# Reading a binder against a Flavobacterium lipoprotein, one substitution at a time

The target is a lipoprotein from Flavobacterium, and the sequence shown may be one domain of it.

Target sequence: MKTTLKFFLFFLFIINYGCNNDEGILCFTEPAPYSFELVDKTTGKNLLTNGTFKSTDIVVKDLDDSSKNVKFDIISENNLNVIRFGYIGWETENINYSVSIHGKNIYDFHVKATRVNNKCSYTEYKDFKIGNAAYEFDKTNGVYKIFVDPKI

Starting binder, the first reference: SLEREFQNMPPGQRLNRQQRRAFVQELRRRLQRIPRRMTNFRQEVQKAIREVESGSVRVLGQQALRIIRLIEGVLAQ

Predicted complex (target, then binder):
């Protein structure tokens, strides 16, 4: 029995494990959430959790439709308050939001979401951009840290 | 409740016939509450109902629970 044949059969077995199709599995995938932490650009402290800003002072406007109030959630993750925009991309849509506190813009949030509906349904995201603030993506929790001057 | 029943199911366990019927009824009930302007979301829920009813897909208890909670989260917006 040739060693090459053993590798071939073993490789086919591994491919079958990794190629589990979803023919018999219910398949649609919810859109990804977008979560933002407002942090002091000098100290790194969370400005909602430490009380520098109140969550009720946050106003989100749709820059493409000034008559529209944008809903958002304040979520506590590991005792840190974050702004979460859920359910972006159940419909194909372009997001262009201004996030403000006390009438001052803190950052802008842009993303293009395309809902793909073929064998499985899912959302593709393109052109993600943060305007008017420096930011950092925290890979460990999936949160965008927005660096803010707390003197507003 | 149906959510509690599904939450208590072992990982990887499929819904039986009675549980699938209950899950479809729950999806139909929630579908009637989804705003008509959410055309894609409504179509996806309708597709899920058809696939589960026809038996063309298997549904795990944890998957059914996730879908019910996901729809409720959308309805709470």
């Amino acid at each position: 029995m040739k060693t090459t044949l053993k590798f071939f059969l073993f490789f086919l077995f591994i491919i079958n494990y990794g190629c589990n199709n979803d023919e018999g599995i219910l398949c649609f995938t919810e859109p990804a959430p977008y979560s933002f932490e407002l942090v002091d650009k000098t100290t790194g402290k969370n400005l909602l959790t430490n009380g520098t800003f109140k969550s009720t002072d946050i106003v989100v406007k749709d820059l493409d439709d000034s008559s529209k109030n944008v809903k958002f959630d304040i979520i506590s993750e590991n005792n840190l308050n974050v702004i979460r925009f859920g359910y972006i991309g159940w419909e194909t849509e372009n997001i262009n939001y201004s996030v403000s506190i006390h009438g001052k813009n803190i950052y802008d949030f842009h993303v293009k979401a395309t809902r793909v509906n073929n064998k499985c349904s899912y959302t593709e995201y393109k052109d993600f951009k943060i305007g008017n603030a420096a930011y950092e993506f925290d890979k460990t929790n999936g949160v965008y840290k927005i660096f803010v001057d707390p003197k507003i | 409740s149906l959510e509690r029943e599904f939450q208590n199911m072992p990982p990887g366990q499929r819904l039986n016939r009675q549980q699938r019927r209950a899950f479809v009824q729950e999806l139909r009930r929630r579908l009637q509450r989804i705003p008509r302007r959410m055309t894609n979301f409504r179509q996806e829920v309708q597709k899920a109902i058809r696939e589960v009813e026809s038996g063309s897909v298997r549904v795990l208890g944890q998957q059914a629970l996730r879908i019910i909670r996901l729809i409720e989260g959308v309805l709470a917006q």

Every structure and every effect on binding below is computed, not measured, so read each outcome as a prediction.

## V52→W with V57→W

Hypothetically, would putting tryptophan at both V52 and V57 make this binder worse at binding the target, or better?

Worse, by prediction, so the reference stays as it is. V52 sits on the binder's helix 3 and packs against the target's L26. V57 lies in the loop after that helix and packs against the target's G24, I25 and L26. Both are compact, greasy side chains meeting a largely greasy stretch of target loop. With two tryptophans, the model no longer settles on a dependable placement for either residue. A likely reason is size: tryptophan is also hydrophobic, but far bulkier than valine. Because the two changes come together, neither can be blamed alone.

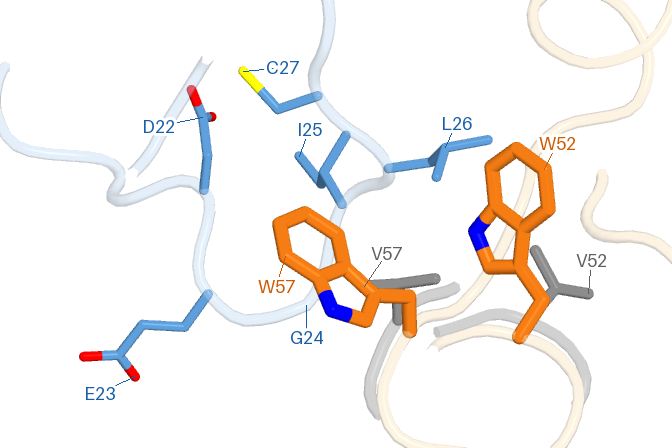
The V52→W and V57→W substitutions, with the old side chains in gray, the new ones in orange and the target's residues, including G24, I25 and L26, in blue; the variant is laid onto the earlier design's pose. Only one of the repeated predictions is pictured each time, with dashes for its possible hydrogen bonds; a bond that most other predictions lack is treated as absent in the text.

## K47→R with Q63→F

Classify the effect of K47→R plus Q63→F on interface affinity: enhancing, neutral or detrimental?

Detrimental, the prediction says, and the reference is unchanged. K47, on helix 3, only grazes the target's N118 and K119. Q63, on helix 4, does more: its side chain hydrogen-bonds to the backbone of the target's L26 and also packs against that residue. In the variant, neither new side chain has a contact that can be trusted. Arginine keeps lysine's positive charge, whereas phenylalanine cannot make glutamine's side-chain hydrogen bond. That lost bond may explain the decline, but the pair does not separate the two effects.

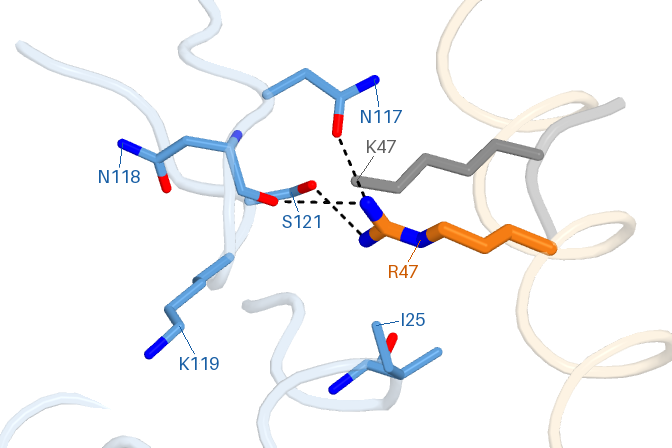
Close-up of K47→R, with the target's N118 and K119 among the residues drawn.

## E51→W

If you tried E51→W in the binder, what outcome for binding would you anticipate?

A decline is predicted, and the reference carries on without this change. E51 is on helix 3, where it makes only slight contact with the target's L26. It is tempting to think that a large aromatic side chain would turn that touch into a real hydrophobic contact. The model does not support the idea, because it finds no reliable position for W51 against the target. The bulk of tryptophan may be hard to accommodate here, though the contacts do not show this directly.

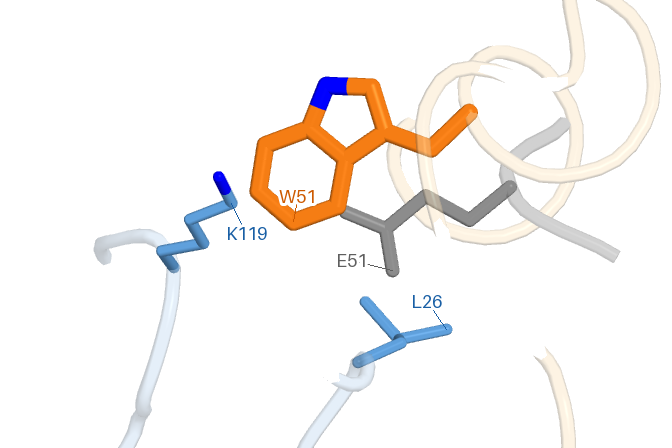
Close-up of E51→W beside the target's L26 and K119.

## R58→L

Tell me whether the R58→L variant gains or loses affinity for the target.

Neither: the predicted affinity is about the same, and the reference keeps R58. This residue is in the loop between helices 3 and 4, where its backbone pairs with the backbone of the target's G24. L58 makes the same backbone-to-backbone hydrogen bond. The substitution removes a positive charge and adds a greasy side chain, yet the contact that matters most here does not depend on the side chain. That probably explains the tolerance.

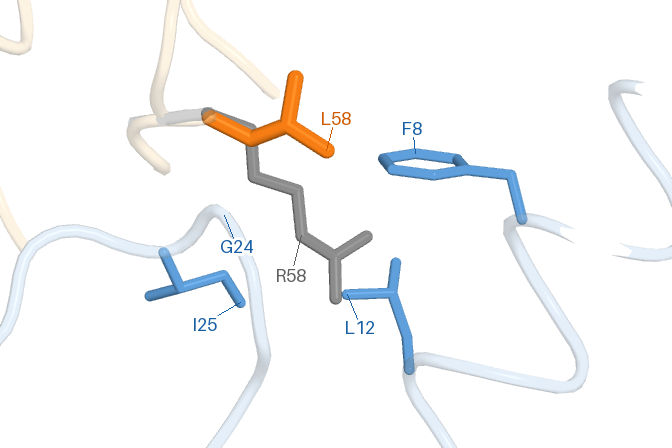
Close-up of R58→L near the target's G24 and I25, with the old binder laid onto the new pose.

## E44→R with R66→K

Does the variant with E44→R and R66→K still hold onto the target as well as before?

No, it is predicted to hold on less well, and the reference is kept. E44, on helix 3, forms a salt bridge with the target's R115 and packs against the target's F28 and S121. R66, on helix 4, forms a salt bridge with the target's E30. Once both are changed, the model gives no dependable contacts for either. R66→K preserves the positive charge, while E44→R reverses a charge and sets arginine near arginine. Repulsion there is a plausible cause, but the variant does not isolate it.

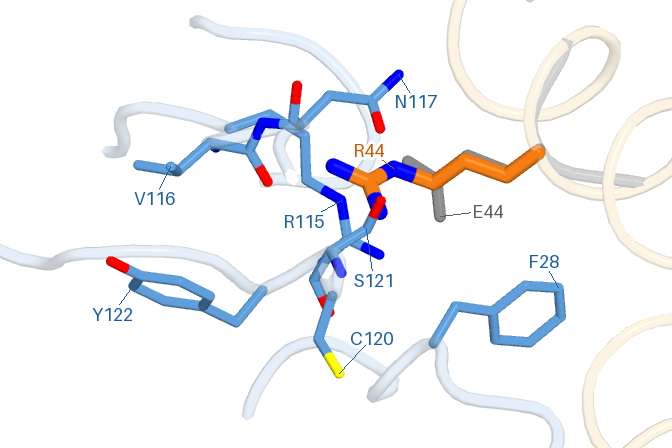
Close-up of E44→R near the target's R115, F28 and S121, with the variant laid onto the earlier design's pose.

## E44→R with A48→R

Hypothetically, would E44→R together with A48→R make this binder worse at binding the target, or better?

Worse again, as predicted, leaving the reference untouched. E44 still has its salt bridge to the target's R115 before the change. A48, one helical turn further along helix 3, just brushes the target's L26. The variant places two long, positively charged side chains on this face, and neither gets a trustworthy position. Like charges near R115 could again be the problem. A48→R also puts a charge beside a greasy target residue, so the loss cannot be assigned to one substitution.

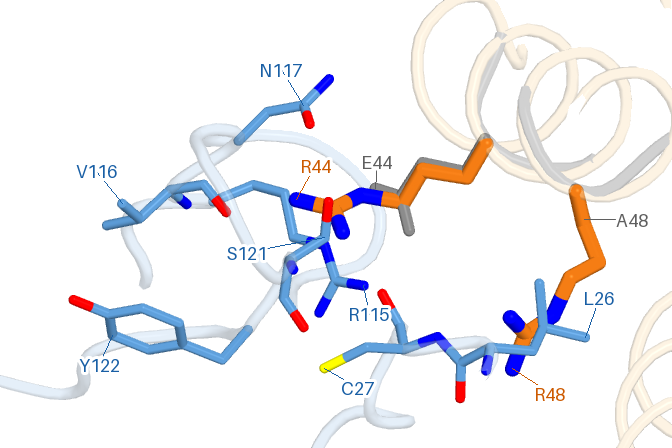
Close-up of E44→R and A48→R with the target's L26 and R115 among the residues drawn, the variant laid onto the earlier design's pose.

## F41→D

Classify the effect of F41→D on interface affinity: enhancing, neutral or detrimental?

Detrimental, according to the prediction, so F41 remains in the reference. F41 is on helix 3, and its aromatic ring packs against the target's W90. Its backbone also hydrogen-bonds to the target's E91. Neither contact can be relied on in the variant. Aspartate is small and negatively charged, so it cannot replace the ring against W90, and it brings a negative charge close to E91. This is a single substitution, so the predicted loss belongs to it alone.

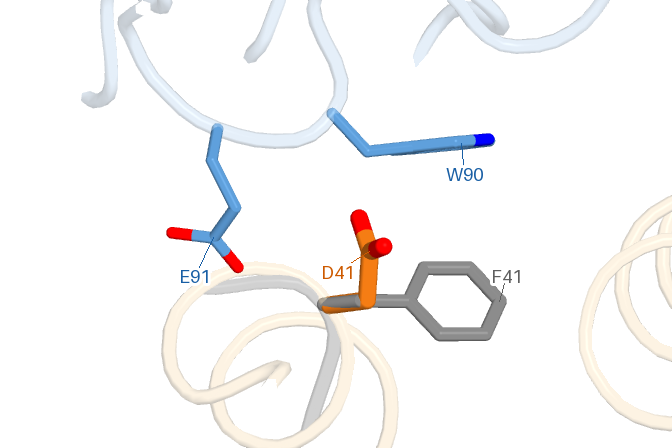
Close-up of F41→D with the target's W90 and E91, the variant laid onto the earlier design's pose.

## M38→I with L70→M

If you tried M38→I and L70→M in the binder, what outcome for binding would you anticipate?

The prediction is a decline, and the reference holds. M38 is in the loop just before helix 3 and makes faint contact with the target's E91. L70, on helix 4, packs against the target's E30. All the side chains involved are hydrophobic, so the overall character hardly changes, yet the model no longer places either residue dependably. Changes of shape may matter, but the contacts do not really explain the loss or say which substitution causes it.

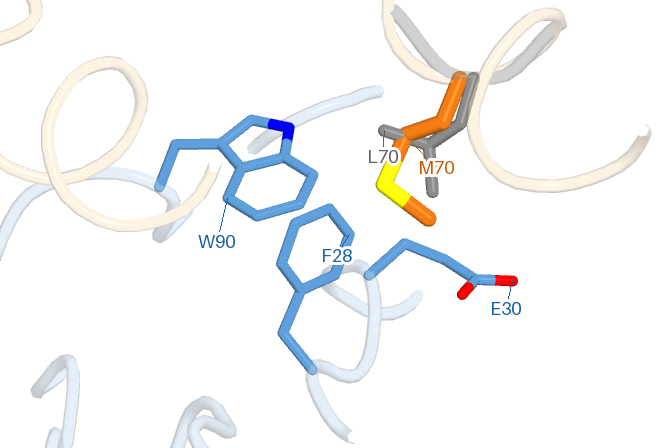
Close-up of L70→M near the target's F28, E30 and W90, with the variant laid onto the earlier design's pose.

## N40→Q

Tell me whether the N40→Q variant gains or loses affinity for the target.

It gains affinity, and by a large predicted margin, so Q40 becomes part of the reference. Position 40 is on helix 3. N40 hydrogen-bonds to the target's E91 through both its backbone and its side chain, and packs against it. Q40 keeps the backbone bond and the packing but gives up the side-chain bond to E91. In exchange, its side chain bonds to T92 and to the backbones of T92 and R115 on the target. Glutamine has the same amide group on a longer chain, and that extra reach probably helps. Elsewhere, the binder's F41 and L70 now both pack against the target's F28.

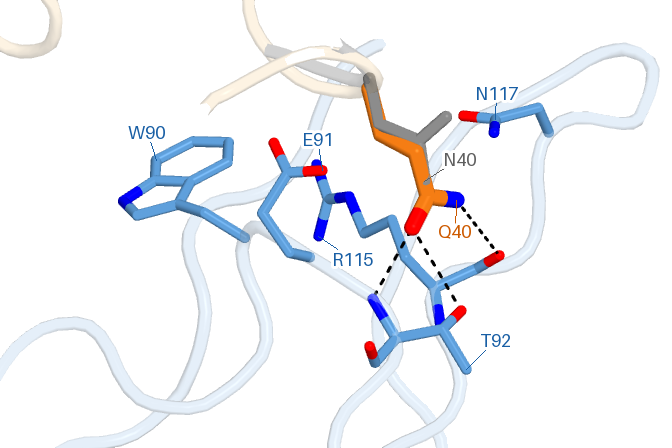
Close-up of N40→Q with the target's E91, T92 and R115 among the residues drawn.

## E51→P

Does the E51→P variant, built on the reference with Q40, still hold onto the target as well as before?

No, the predicted loss is large, and E51 stays. The glutamate has only a marginal contact with the target's L26, so little direct binding is at stake. Proline, however, lacks the backbone hydrogen that helices use for their internal bonding, and position 51 is within helix 3. Disturbing that helix is a reasonable explanation, since the same helix carries F41, Q40 and E44. The model offers no dependable placement for P51.

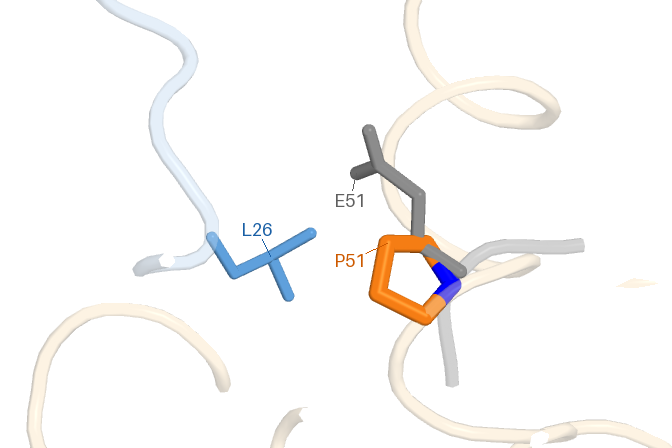
Close-up of E51→P beside the target's L26, with the variant laid onto the earlier design's pose.

## R14→D with A48→P

Hypothetically, would R14→D plus A48→P make this binder worse at binding the target, or better?

Worse, the prediction runs, and neither change is carried forward. R14 lies in a loop and has no lasting contact with the target, either before or after it becomes aspartate. A48 is on helix 3, lightly touching the target's L26; as proline it packs against the target's I25 instead. A new hydrophobic contact therefore comes with weaker predicted binding. Proline's poor fit within a helix may outweigh that contact, although R14→D cannot be ruled out as a contributor.

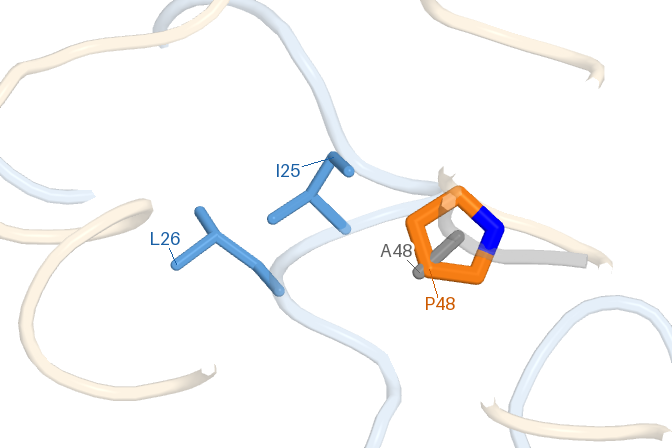
Close-up of A48→P with the target's I25 and L26.

## M38→R with L70→I

Classify the effect of M38→R plus L70→I on interface affinity: enhancing, neutral or detrimental?

Enhancing, in the model's estimate, and both substitutions join Q40 in the reference. In that reference M38 packs against the target's E91, while R38 only skims it. At position 70 on helix 4, leucine packs against the target's F28 and E30; isoleucine keeps both and adds W90. The binder's unchanged K47 also gains a side-chain hydrogen bond to the backbone of the target's K119. The wider hydrophobic contact of I70 may contribute to the gain, but the two substitutions are not tested apart.

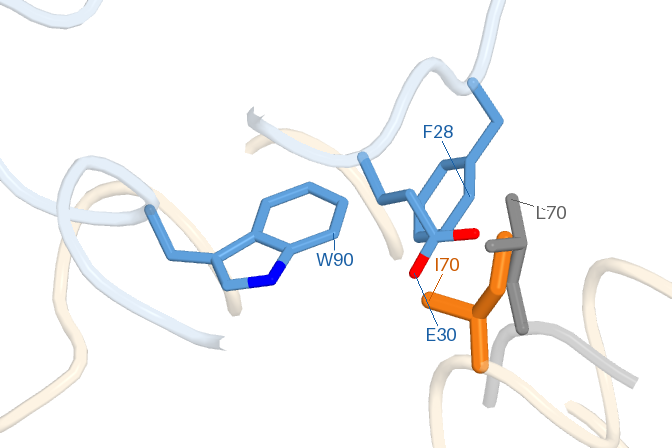
Close-up of L70→I with the target's F28, E30 and W90.

## V59→F with Q63→F

If you tried V59→F and Q63→F in the binder, what outcome for binding would you anticipate?

A steep decline is predicted, and the reference does not move. V59, in the loop before helix 4, packs against the target's L26. Q63, on helix 4, packs there too and hydrogen-bonds to L26's backbone through its side chain. Two phenylalanines would add aromatic surface, but the model cannot place either with assurance. Crowding around L26 and the loss of glutamine's polar group are both possible reasons. Q63→F has now appeared in two weaker variants, each time with a partner, so its own share remains uncertain.

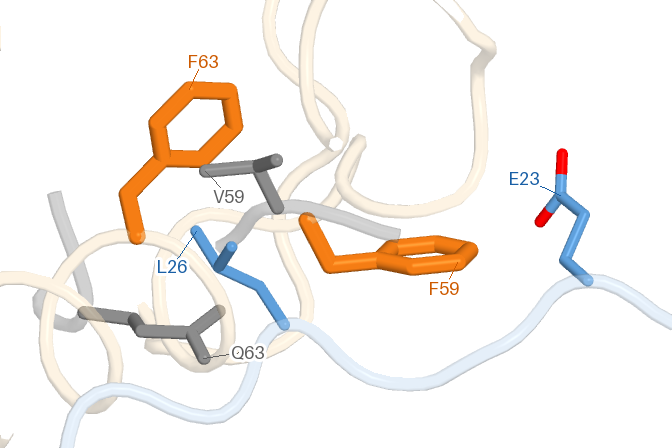
Close-up of V59→F and Q63→F near the target's E23 and L26, with the variant laid onto the earlier design's pose.

## R50→E with V74→I

Tell me whether the variant with R50→E and V74→I gains or loses affinity for the target.

It gains affinity, by prediction, and both changes enter the reference. R50 is on helix 3 with no lasting target contact, and E50 has none either. V74, on helix 4, packs against the target's Y87 and W90; I74 keeps only Y87. Other contacts shift as well. Q40 now packs against the target's R115, A48 packs against L26, and the backbone of R58 bonds with that of L26. Meanwhile V57 stops packing against G24, and I67 against L26. With gains and losses mixed, the contacts give no clear reason for the improvement.

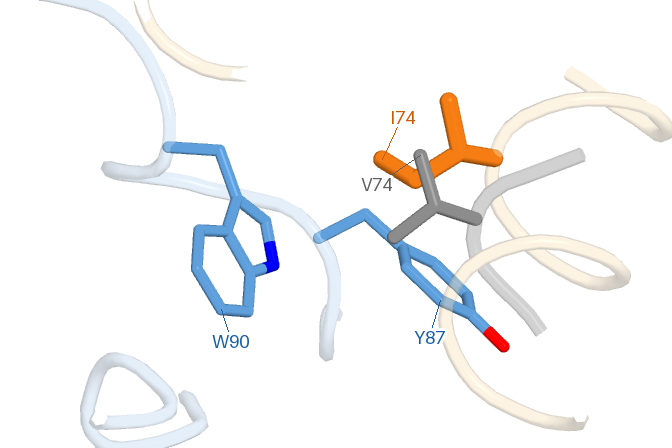
Close-up of V74→I with the target's Y87 and W90.

## E44→Q

Does the E44→Q variant still hold onto the target as well as before?

Yes, just about as well, the prediction suggests, and the reference retains E44. In this reference E44 packs against the target's W90 and forms a salt bridge with R115. Q44 gives up both, but it hydrogen-bonds to the target's N117 and S121, and the binder's A48 now packs against F28. The new polar contacts may make up for the missing charge pair. A neutral polar side chain therefore seems acceptable here.

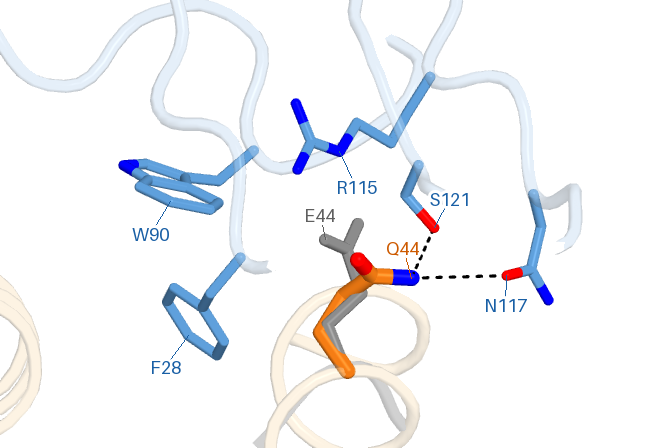
Close-up of E44→Q with the target's W90, R115, N117 and S121 among the residues drawn.

## Q40→R with E44→Q

Hypothetically, would Q40→R combined with E44→Q make this binder worse at binding the target, or better?

Far worse, as predicted, so Q40 and E44 both stay. Q40 hydrogen-bonds to the target's T92 and to the backbones of T92 and R115, and packs against E91 and R115. With arginine there, the model gives no dependable contacts at either changed position. E44→Q alone leaves predicted binding about level, so suspicion falls on Q40→R, or on the combination. A positive charge placed close to the target's R115 is a likely source of trouble.

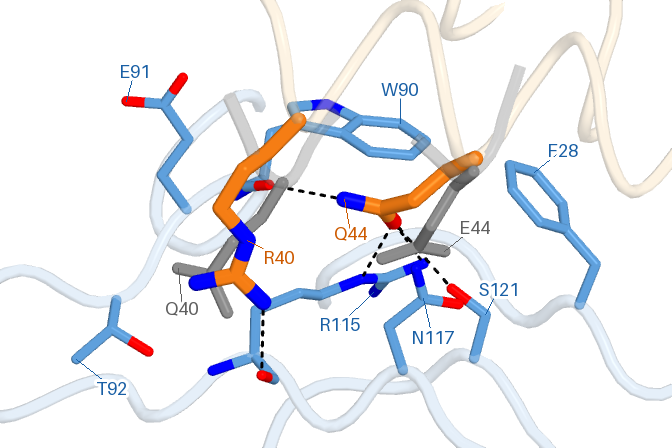
Close-up of Q40→R and E44→Q with the target's E91, T92 and R115 among the residues drawn.

## K47→I with E51→F

Classify the effect of K47→I plus E51→F on interface affinity: enhancing, neutral or detrimental?

Detrimental, and strongly so in the prediction; the reference is not replaced. K47 hydrogen-bonds to the backbone of the target's K119, and I47, with no polar group on its side chain, keeps no lasting contact. F51 grazes the target's L26 just as E51 does. Some contacts appear: Q40 and E44 each hydrogen-bond to the target's N117, and the backbone of S56 bonds with that of G24. A48 loses its packing on L26. Losing the lysine's bond may hurt, but the contacts do not account for so large a drop, and the pair leaves the cause open.

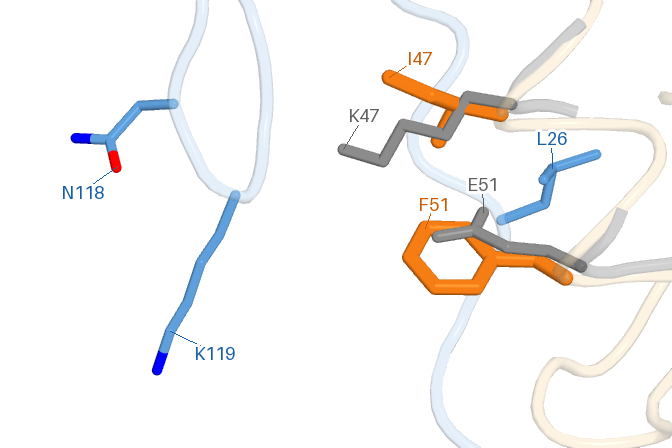
Close-up of K47→I and E51→F with the target's L26, N118 and K119.

## The best design overall

The strongest predicted binder is the reference that carries N40→Q, M38→R, L70→I, R50→E and V74→I. It is predicted to bind far better than the starting design.

Best binder: SLEREFQNMPPGQRLNRQQRRAFVQELRRRLQRIPRRRTQFRQEVQKAIEEVESGSVRVLGQQALRIIRIIEGILAQ

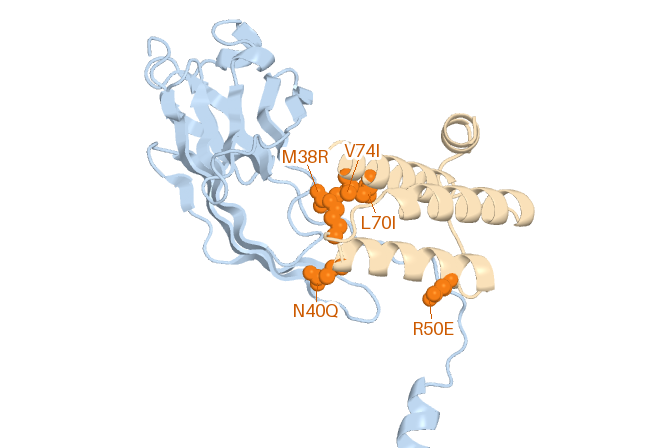
The whole final complex, with the target in pale blue, the binder in pale orange, and the side chains that differ from the start shown as orange spheres.

## What this target wants from a binder

The predictions favor a helix 3 that meets the target's E91, T92 and R115 with a polar, uncharged side chain at position 40. Glutamine does better than asparagine there, and arginine looks harmful. Beside it, position 41 calls for an aromatic ring against W90 and F28, not a negative charge. Position 44 accepts glutamate or glutamine, while arginine appears only in weaker variants, always with a partner.

Around the target's I25 and L26, the predictions favor the compact hydrophobic residues V52, V57 and V59; larger aromatics fare poorly there, though only in pairs. Q63 seems worth keeping for its bond to L26's backbone. R58 can become leucine at little cost, since its backbone makes the key contact.

On helix 4, isoleucine at 70 and 74 belongs to improved variants, facing F28, E30 and W90 at the first position and Y87 at the second. R66 pairs with the target's E30, and its one replacement, lysine, was tried only alongside E44→R. K47 looks useful for its bond to K119's backbone, again judged only from paired changes.

Above all, the predictions advise against disturbing helix 3. Proline at 51 is strongly unfavorable by itself, and proline at 48 appears in a weaker pair. Position 51 barely touches the target, yet tryptophan also weakens predicted binding there. A residue with little contact is not automatically free to change.